The target was a DUF6522 family protein from Roseobacteraceae, possibly a single domain of it: MKLSLANGQVTVDGADLAPLLAMEPDGLRRKMRDGDVRILSETGEGDDAGRQRVTFWTKQWRVRLTCDAEGVVVKQSRARIGP

The starting binder was a 91-residue minibinder: MTEEELEDLILRYALRPPQPRLPDGRPRPDPEAERLRRRIRRVARRLGYRVVFEEEPPEDPDPDSGTWRRGLPPRVRLEPLSPEELREALQ

Folding the sequences together gives this model.
Amino acid sequence: MKLSLANGQVTVDGADLAPLLAMEPDGLRRKMRDGDVRILSETGEGDDAGRQRVTFWTKQWRVRLTCDAEGVVVKQSRARIGP
Amino acid sequence: MTEEELEDLILRYALRPPQPRLPDGRPRPDPEAERLRRRIRRVARRLGYRVVFEEEPPEDPDPDSGTWRRGLPPRVRLEPLSPEELREALQ
Repeated sequence: MKLSLANGQVTVDGADLAPLLAMEPDGLRRKMRDGDVRILSETGEGDDAGRQRVTFWTKQWRVRLTCDAEGVVVKQSRARIGP
Repeated sequence: MTEEELEDLILRYALRPPQPRLPDGRPRPDPEAERLRRRIRRVARRLGYRVVFEEEPPEDPDPDSGTWRRGLPPRVRLEPLSPEELREALQ
């Protein structure tokens, strides 16, 4: 899996995010409007230099993607964290 | 303007990498982030929303996650405009 990059930064649009969070697009739109999709972006340093990591979560799911400098996903996790 | 376009702007804002702090520990100015916030507000207003940026840390992932520098963008939430604000937005 390869994520898009813009100026060297990982980008994800809503059409790609909704299936990652196991949501319909309208459901994602509603959660985004209410601020119920939390997002964390991280840049690797040291041994992880050149990598980027993004985490998305709702009350039910946490999805984390780690990618290299070219946007190739090298690690992916998805965990159910609520009902 | 569509809600899909607003959604994508919010995602672009939230996925920006963190800026390094100034040597004295103060936050570094980030004009691109300010530009994105203004654009998000403008698009949201045309769709009938006011944007609230709330600083709230997420529940932290495993703290031994290695050598990662974190961005903690504010939570982005939309509120419907008041009738007064709607009249002004539609001018």

Every structure and outcome described here was computed, not measured, and whether any of these designs really binds is unknown. The site on the target combined a helix bearing R29, M32, R33 and D34 with two strands, residues 38–44 and 51–57, and the loops beside them. It was a mixed surface: arginines on the helix and strands, acidic residues at E42, E45, D47 and D48, and greasy patches around I39, L40, V54, F56 and W57. In the starting model, the binder's first helix lay near the target's helix, while its residues 67–71 ran alongside the target's strand 38–44. Each design below was compared with the reference, meaning the best design up to that point.

The first design carried A14F and P17D, at the end of the binder's first helix and in the loop after it, and T67R, in the loop before its second strand. It was strongly disfavored by the calculation, and the starting design remained the reference. A14 had packed against the target's I39, P17 against Q9, and T67 had bonded with E45 and D48. The new model placed none of the three replacements reliably. Phenylalanine is far bulkier than alanine and may have crowded I39, but the three changes cannot be separated.

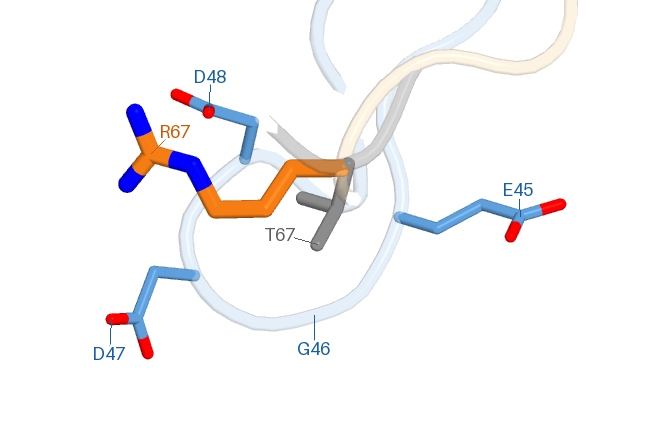
The old side chain is gray, the new one orange and the target blue in this view of T67R near E45, G46, D47 and D48. Each close-up shows one of several predicted models, with close polar atoms joined by dashes; the description keeps to bonds found in a majority of the models.

The next design changed E7D and R12E in the first helix and L36M in the second. It was favored by the calculation and became the reference. E7 had packed on the target's M32; D7 instead formed salt bridges with R29 and R33. Opposite charges probably suited this arginine-rich spot, though the changes came together. Neither residue 12 nor residue 36 touched the target steadily before or after.

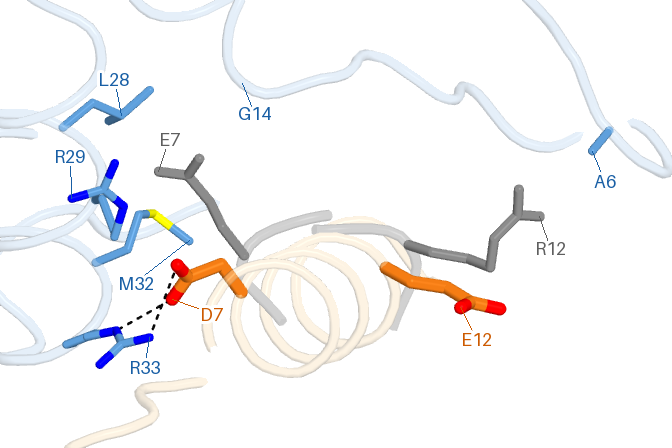
E7D and R12E are shown beside the target's A6, G14, L28, R29, M32 and R33.

Another design combined Y49F and E56D, both in the binder's first strand. The modelled interface deteriorated sharply, so the reference stood. Y49 had hydrogen-bonded to the target's R33, and F49 made only slight contact there; phenylalanine lacks the hydroxyl group, which may have mattered. E56 had bonded to R38 through its own backbone, and D56 lost that bond. The result cannot be assigned to either change.

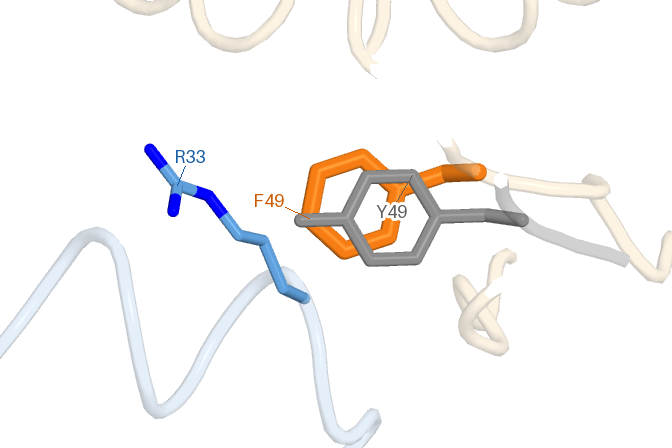
Y49F is shown facing the target's R33.

D7W, in the first helix, was then paired with E56N, in the first strand. This design scored far below the reference, which was kept. W7 packed over the target's R29, M32 and R33 but gave up D7's salt bridges with the two arginines. N56, like D56 before it, lost the backbone bond to R38. An uncharged ring may have been a poor exchange for an acid here, but the pairing leaves the cause open.

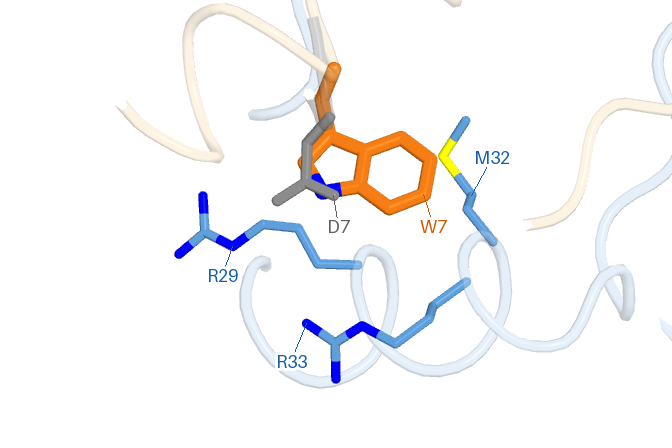
D7W is shown against the target's R29, M32 and R33.

The following design carried A14I and L15V, neighbors in the first helix, with P61Q in a loop. It was expected to hurt binding badly, and the reference did not change. A14 had packed on the target's I39, while L15 had packed on T11 and V12 and bonded to S41 through its backbone. P61 had made only marginal contact with R62. No replacement was placed with confidence. The altered side-chain sizes at 14 and 15 may have upset the packing, but this remains a guess.

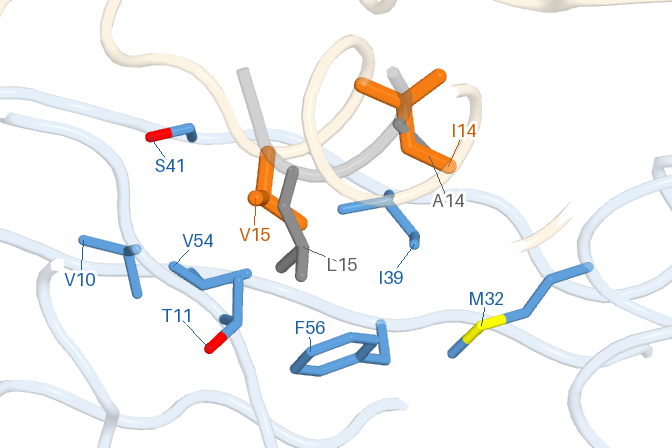
L15V and A14I are shown near the target's V10, T11, M32, I39, S41, V54 and F56.

Next came E54T, in the first strand, with T67N, in the loop before the second. The calculation favored this design, and it became the reference. N67 kept the backbone pairing with the target's E45, packed on D48, and bonded to D48 through its backbone. Asparagine, small and polar like threonine, plausibly suited this polar corner. Residue 54 had no steady contact either way, and a new salt bridge between the binder's E59 and the target's R38 also appeared.

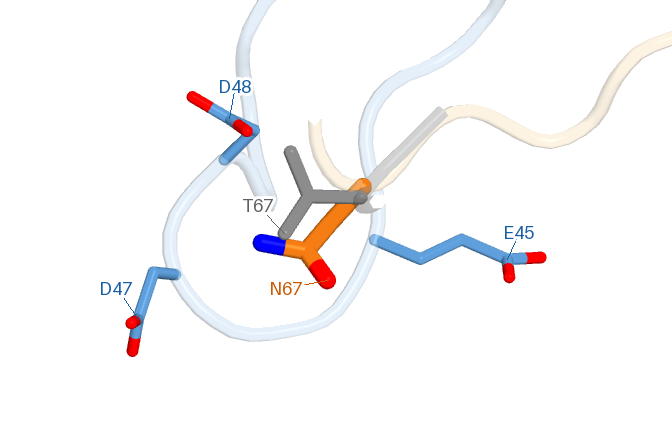
T67N is shown beside the target's E45, D47 and D48.

P73V and P74V, adjacent in the binder's third strand, were changed together. The modelled interface improved, and this design became the reference. P73 had packed on the target's L40; V73 reached R38, L40 and W57. P74 had made only faint contact, whereas V74 formed a backbone-to-backbone bond with I39. Proline restricts backbone hydrogen bonding, so valine probably allowed the strands to pair better, even though P17 and P18 lost some packing.

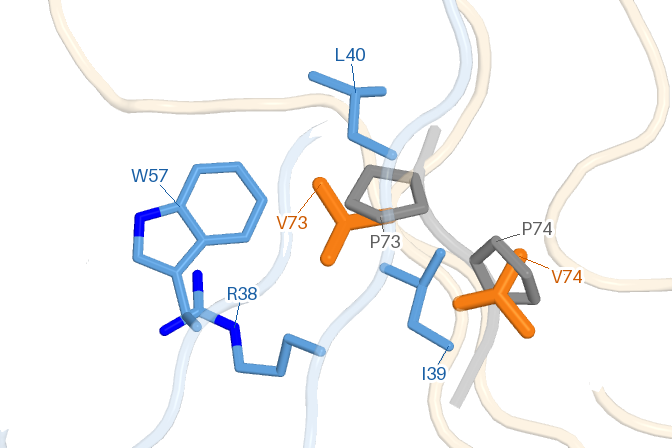
P73V and P74V are shown against the target's R38, I39, L40 and W57.

The next design changed two loop residues, P63E and N67T. It scored level with the reference, which was retained. Residue 63 stayed at the margin, near the target's R62 and R64. T67 kept the pairing with E45 and still bonded to D48, so one small polar residue appeared to serve about as well as the other.

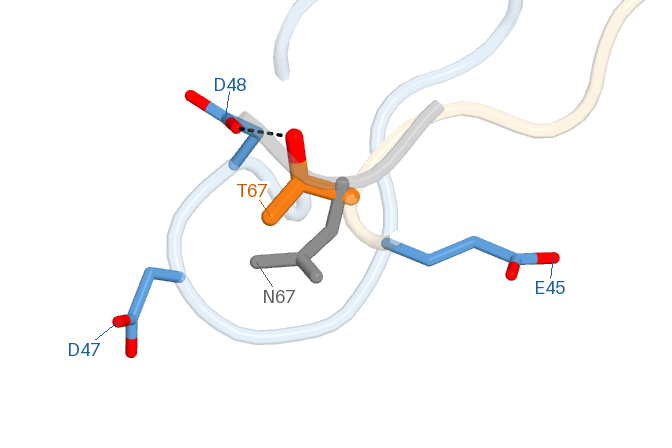
N67T is shown beside the target's E45, D47 and D48.

L6M in the first helix, R70Y in the second strand and L72W in the loop after it made up another design. It was predicted to be very harmful, and the reference stayed in place. R70 had formed a salt bridge with the target's E42, despite lying near the like-charged R53 and R64. Y70 still packed on E42 but could not replace the charge pairing, a likely contributor. Residues 6 and 72 made only slight contacts before and after.

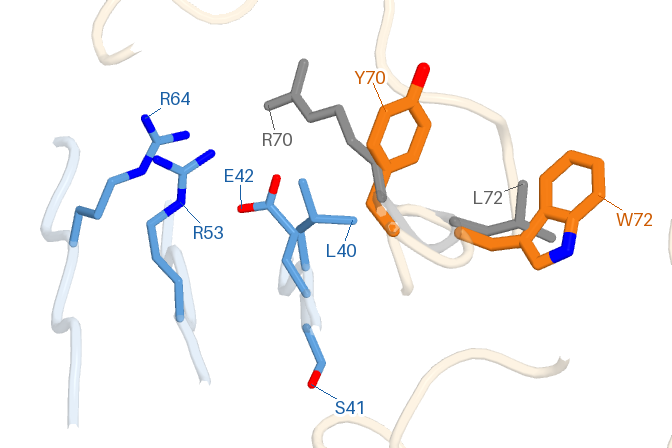
R70Y and L72W are shown near the target's L40, S41, E42, R53 and R64.

The design after that joined P58A and G71P, both in loops. The calculation disfavored it heavily, leaving the reference unchanged. P58 had packed on the target's L40, and the smaller A58 scarcely reached it. G71 had paired backbone to backbone with S41; P71 packed on L40, S41 and E42 but lost that bond. Proline's restricted backbone offers a plausible reason, though P58A may have contributed.

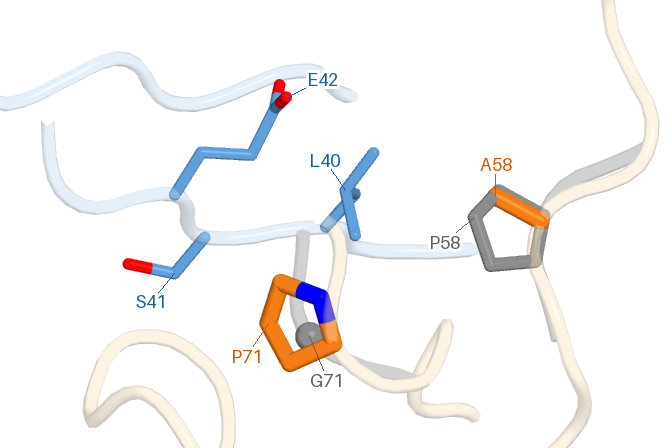
G71P and P58A are shown near the target's L40, S41 and E42.

V73A and V76A, both in the third strand, were tried next. The design was predicted to be harmless but no improvement, and the reference was kept. V73's packing on the target's R38, L40 and W57 shrank to light contact, as expected for a smaller side chain. A76 kept the backbone pairing with G35, which does not depend on side-chain size.

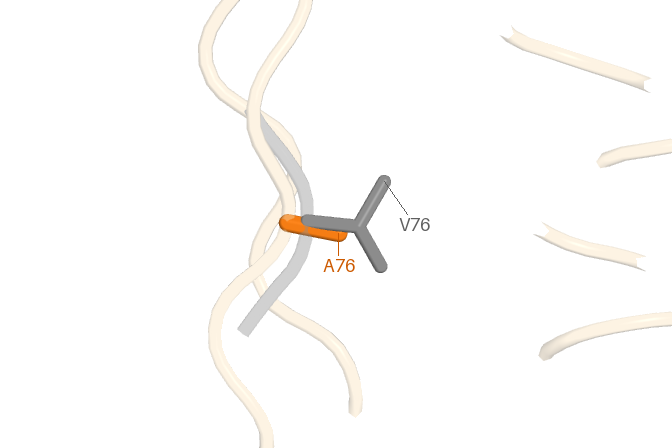
V76A is shown alone, as no target residue lies close enough to be drawn.

Another design carried Q19L and P27Y in loops, together with N67T. It scored above the reference and replaced it. T67 kept its pairing with the target's E45 and its bond to D48. N67T had made no clear difference when combined with P63E, and neither residue 19 nor residue 27 touched the target steadily. The contacts therefore do not explain the gain.

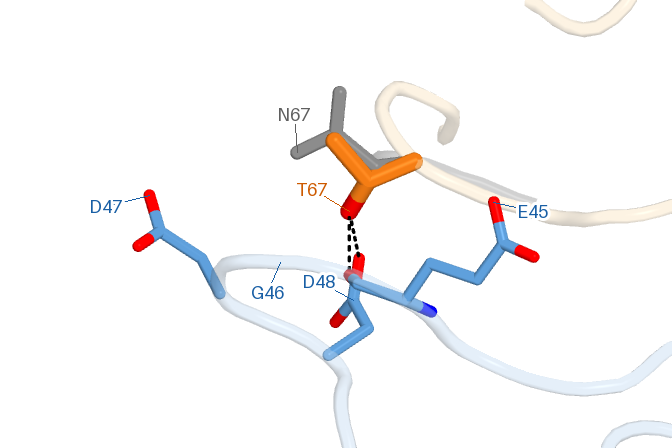
N67T is shown beside the target's E45, G46, D47 and D48.

R69Y and R70Y then replaced neighboring arginines in the second strand. The modelled interface deteriorated severely, and the reference held. R69 had formed a salt bridge with the target's E45, and R70 one with E42. Both tyrosines kept some packing, and Y69 retained the backbone pairing with T43, but the two charge pairs vanished. Their loss is the likeliest reason.

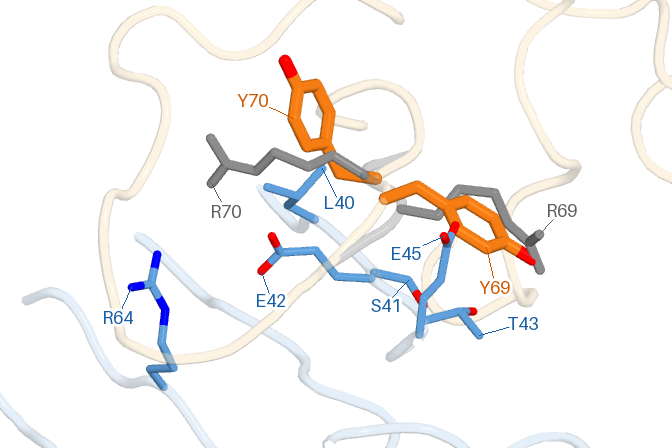
R69Y and R70Y are shown near the target's L40, S41, E42, T43, E45 and R64.

The next design changed D7Q in the first helix and L78Q in the third strand. It scored about the same as the reference, which was retained. Q7 lost the salt bridge with the target's R33 but packed on R29 and M32. Q78 kept both its packing on R33 and its backbone pairing there. A polar, uncharged residue at 7 thus seemed tolerable, at least in this combination.

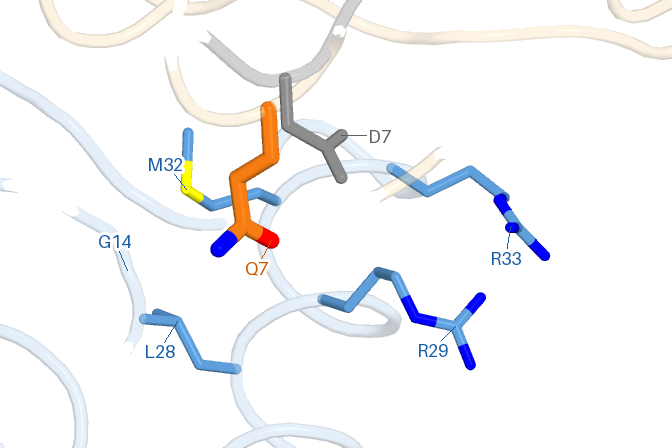
D7Q is shown near the target's G14, L28, R29, M32 and R33.

T67S, in the loop, and V74K, in the third strand, came together in another design. The calculation found no real difference, so the reference carried on. S67 preserved the pairing with the target's E45 and the bond to D48, consistent with its small, polar character. K74 kept the backbone pairing with I39.

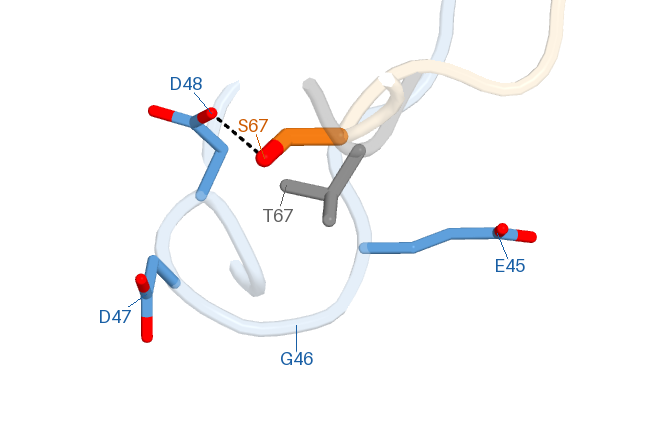
T67S is shown beside the target's E45, G46, D47 and D48.

R16P, in the loop after the first helix, was combined with R75L in the third strand. This design was expected to hurt binding greatly, and the reference was not replaced. R16's backbone bond to the target's S41 disappeared, yet the T67S and V74K design had also lost it without harm. L75 still packed on R38, as R75 had. The contacts leave the size of the drop unexplained.

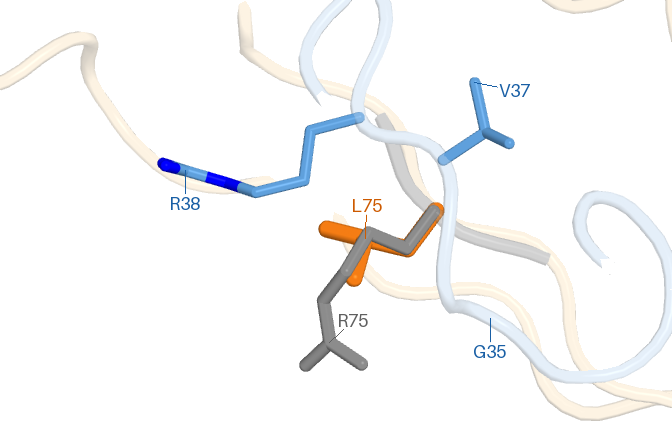
R75L is shown near the target's G35, V37 and R38.

The best design overall was therefore the one that introduced Q19L, P27Y and N67T. Relative to the start, it carried E7D, R12E, Q19L, P27Y, L36M, E54T, P73V and P74V, with threonine restored at 67. It was predicted to be far better than the starting design: MTEEELDDLILEYALRPPLPRLPDGRYRPDPEAERMRRRIRRVARRLGYRVVFTEEPPEDPDPDSGTWRRGLVVRVRLEPLSPEELREALQ

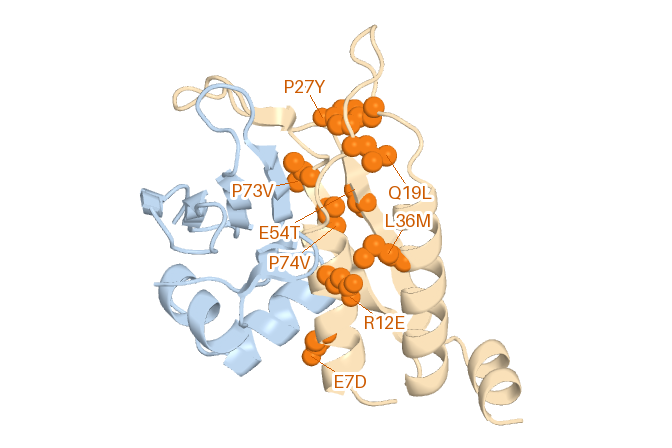
The whole final complex is shown with the target in pale blue, the binder in pale orange and the side chains that differ from the start as orange spheres.

For this target, the predictions favor arginines at binder positions 69 and 70, facing E45 and E42. Both designs with tyrosine at 70 fell sharply, though each held other changes. Position 67 favors a small polar residue: threonine, asparagine and serine all served, while arginine appeared only in a failed combination. At position 7, facing R29 and R33, aspartate fits well and glutamine was tolerated; tryptophan is a doubtful choice. Alanine at 14 and leucine at 15 are best kept, since the designs that altered them failed, although never through one change alone.

Backbone pairing along the target's strand also matters in the model. Glycine at 71 looks safer than proline, and valines at 73 and 74 are preferred to prolines, while alanine at 73 and lysine at 74 were tolerated. Y49 and E56 deserve caution for the same reason as 14 and 15. W68 packs broadly around D48, R51 and R53 in the final model, which suggests keeping this aromatic residue, but no change there was tested. Above all, the predictions advise against giving up charge pairs with E42 and E45, or placing proline where the binder's backbone must pair with the target.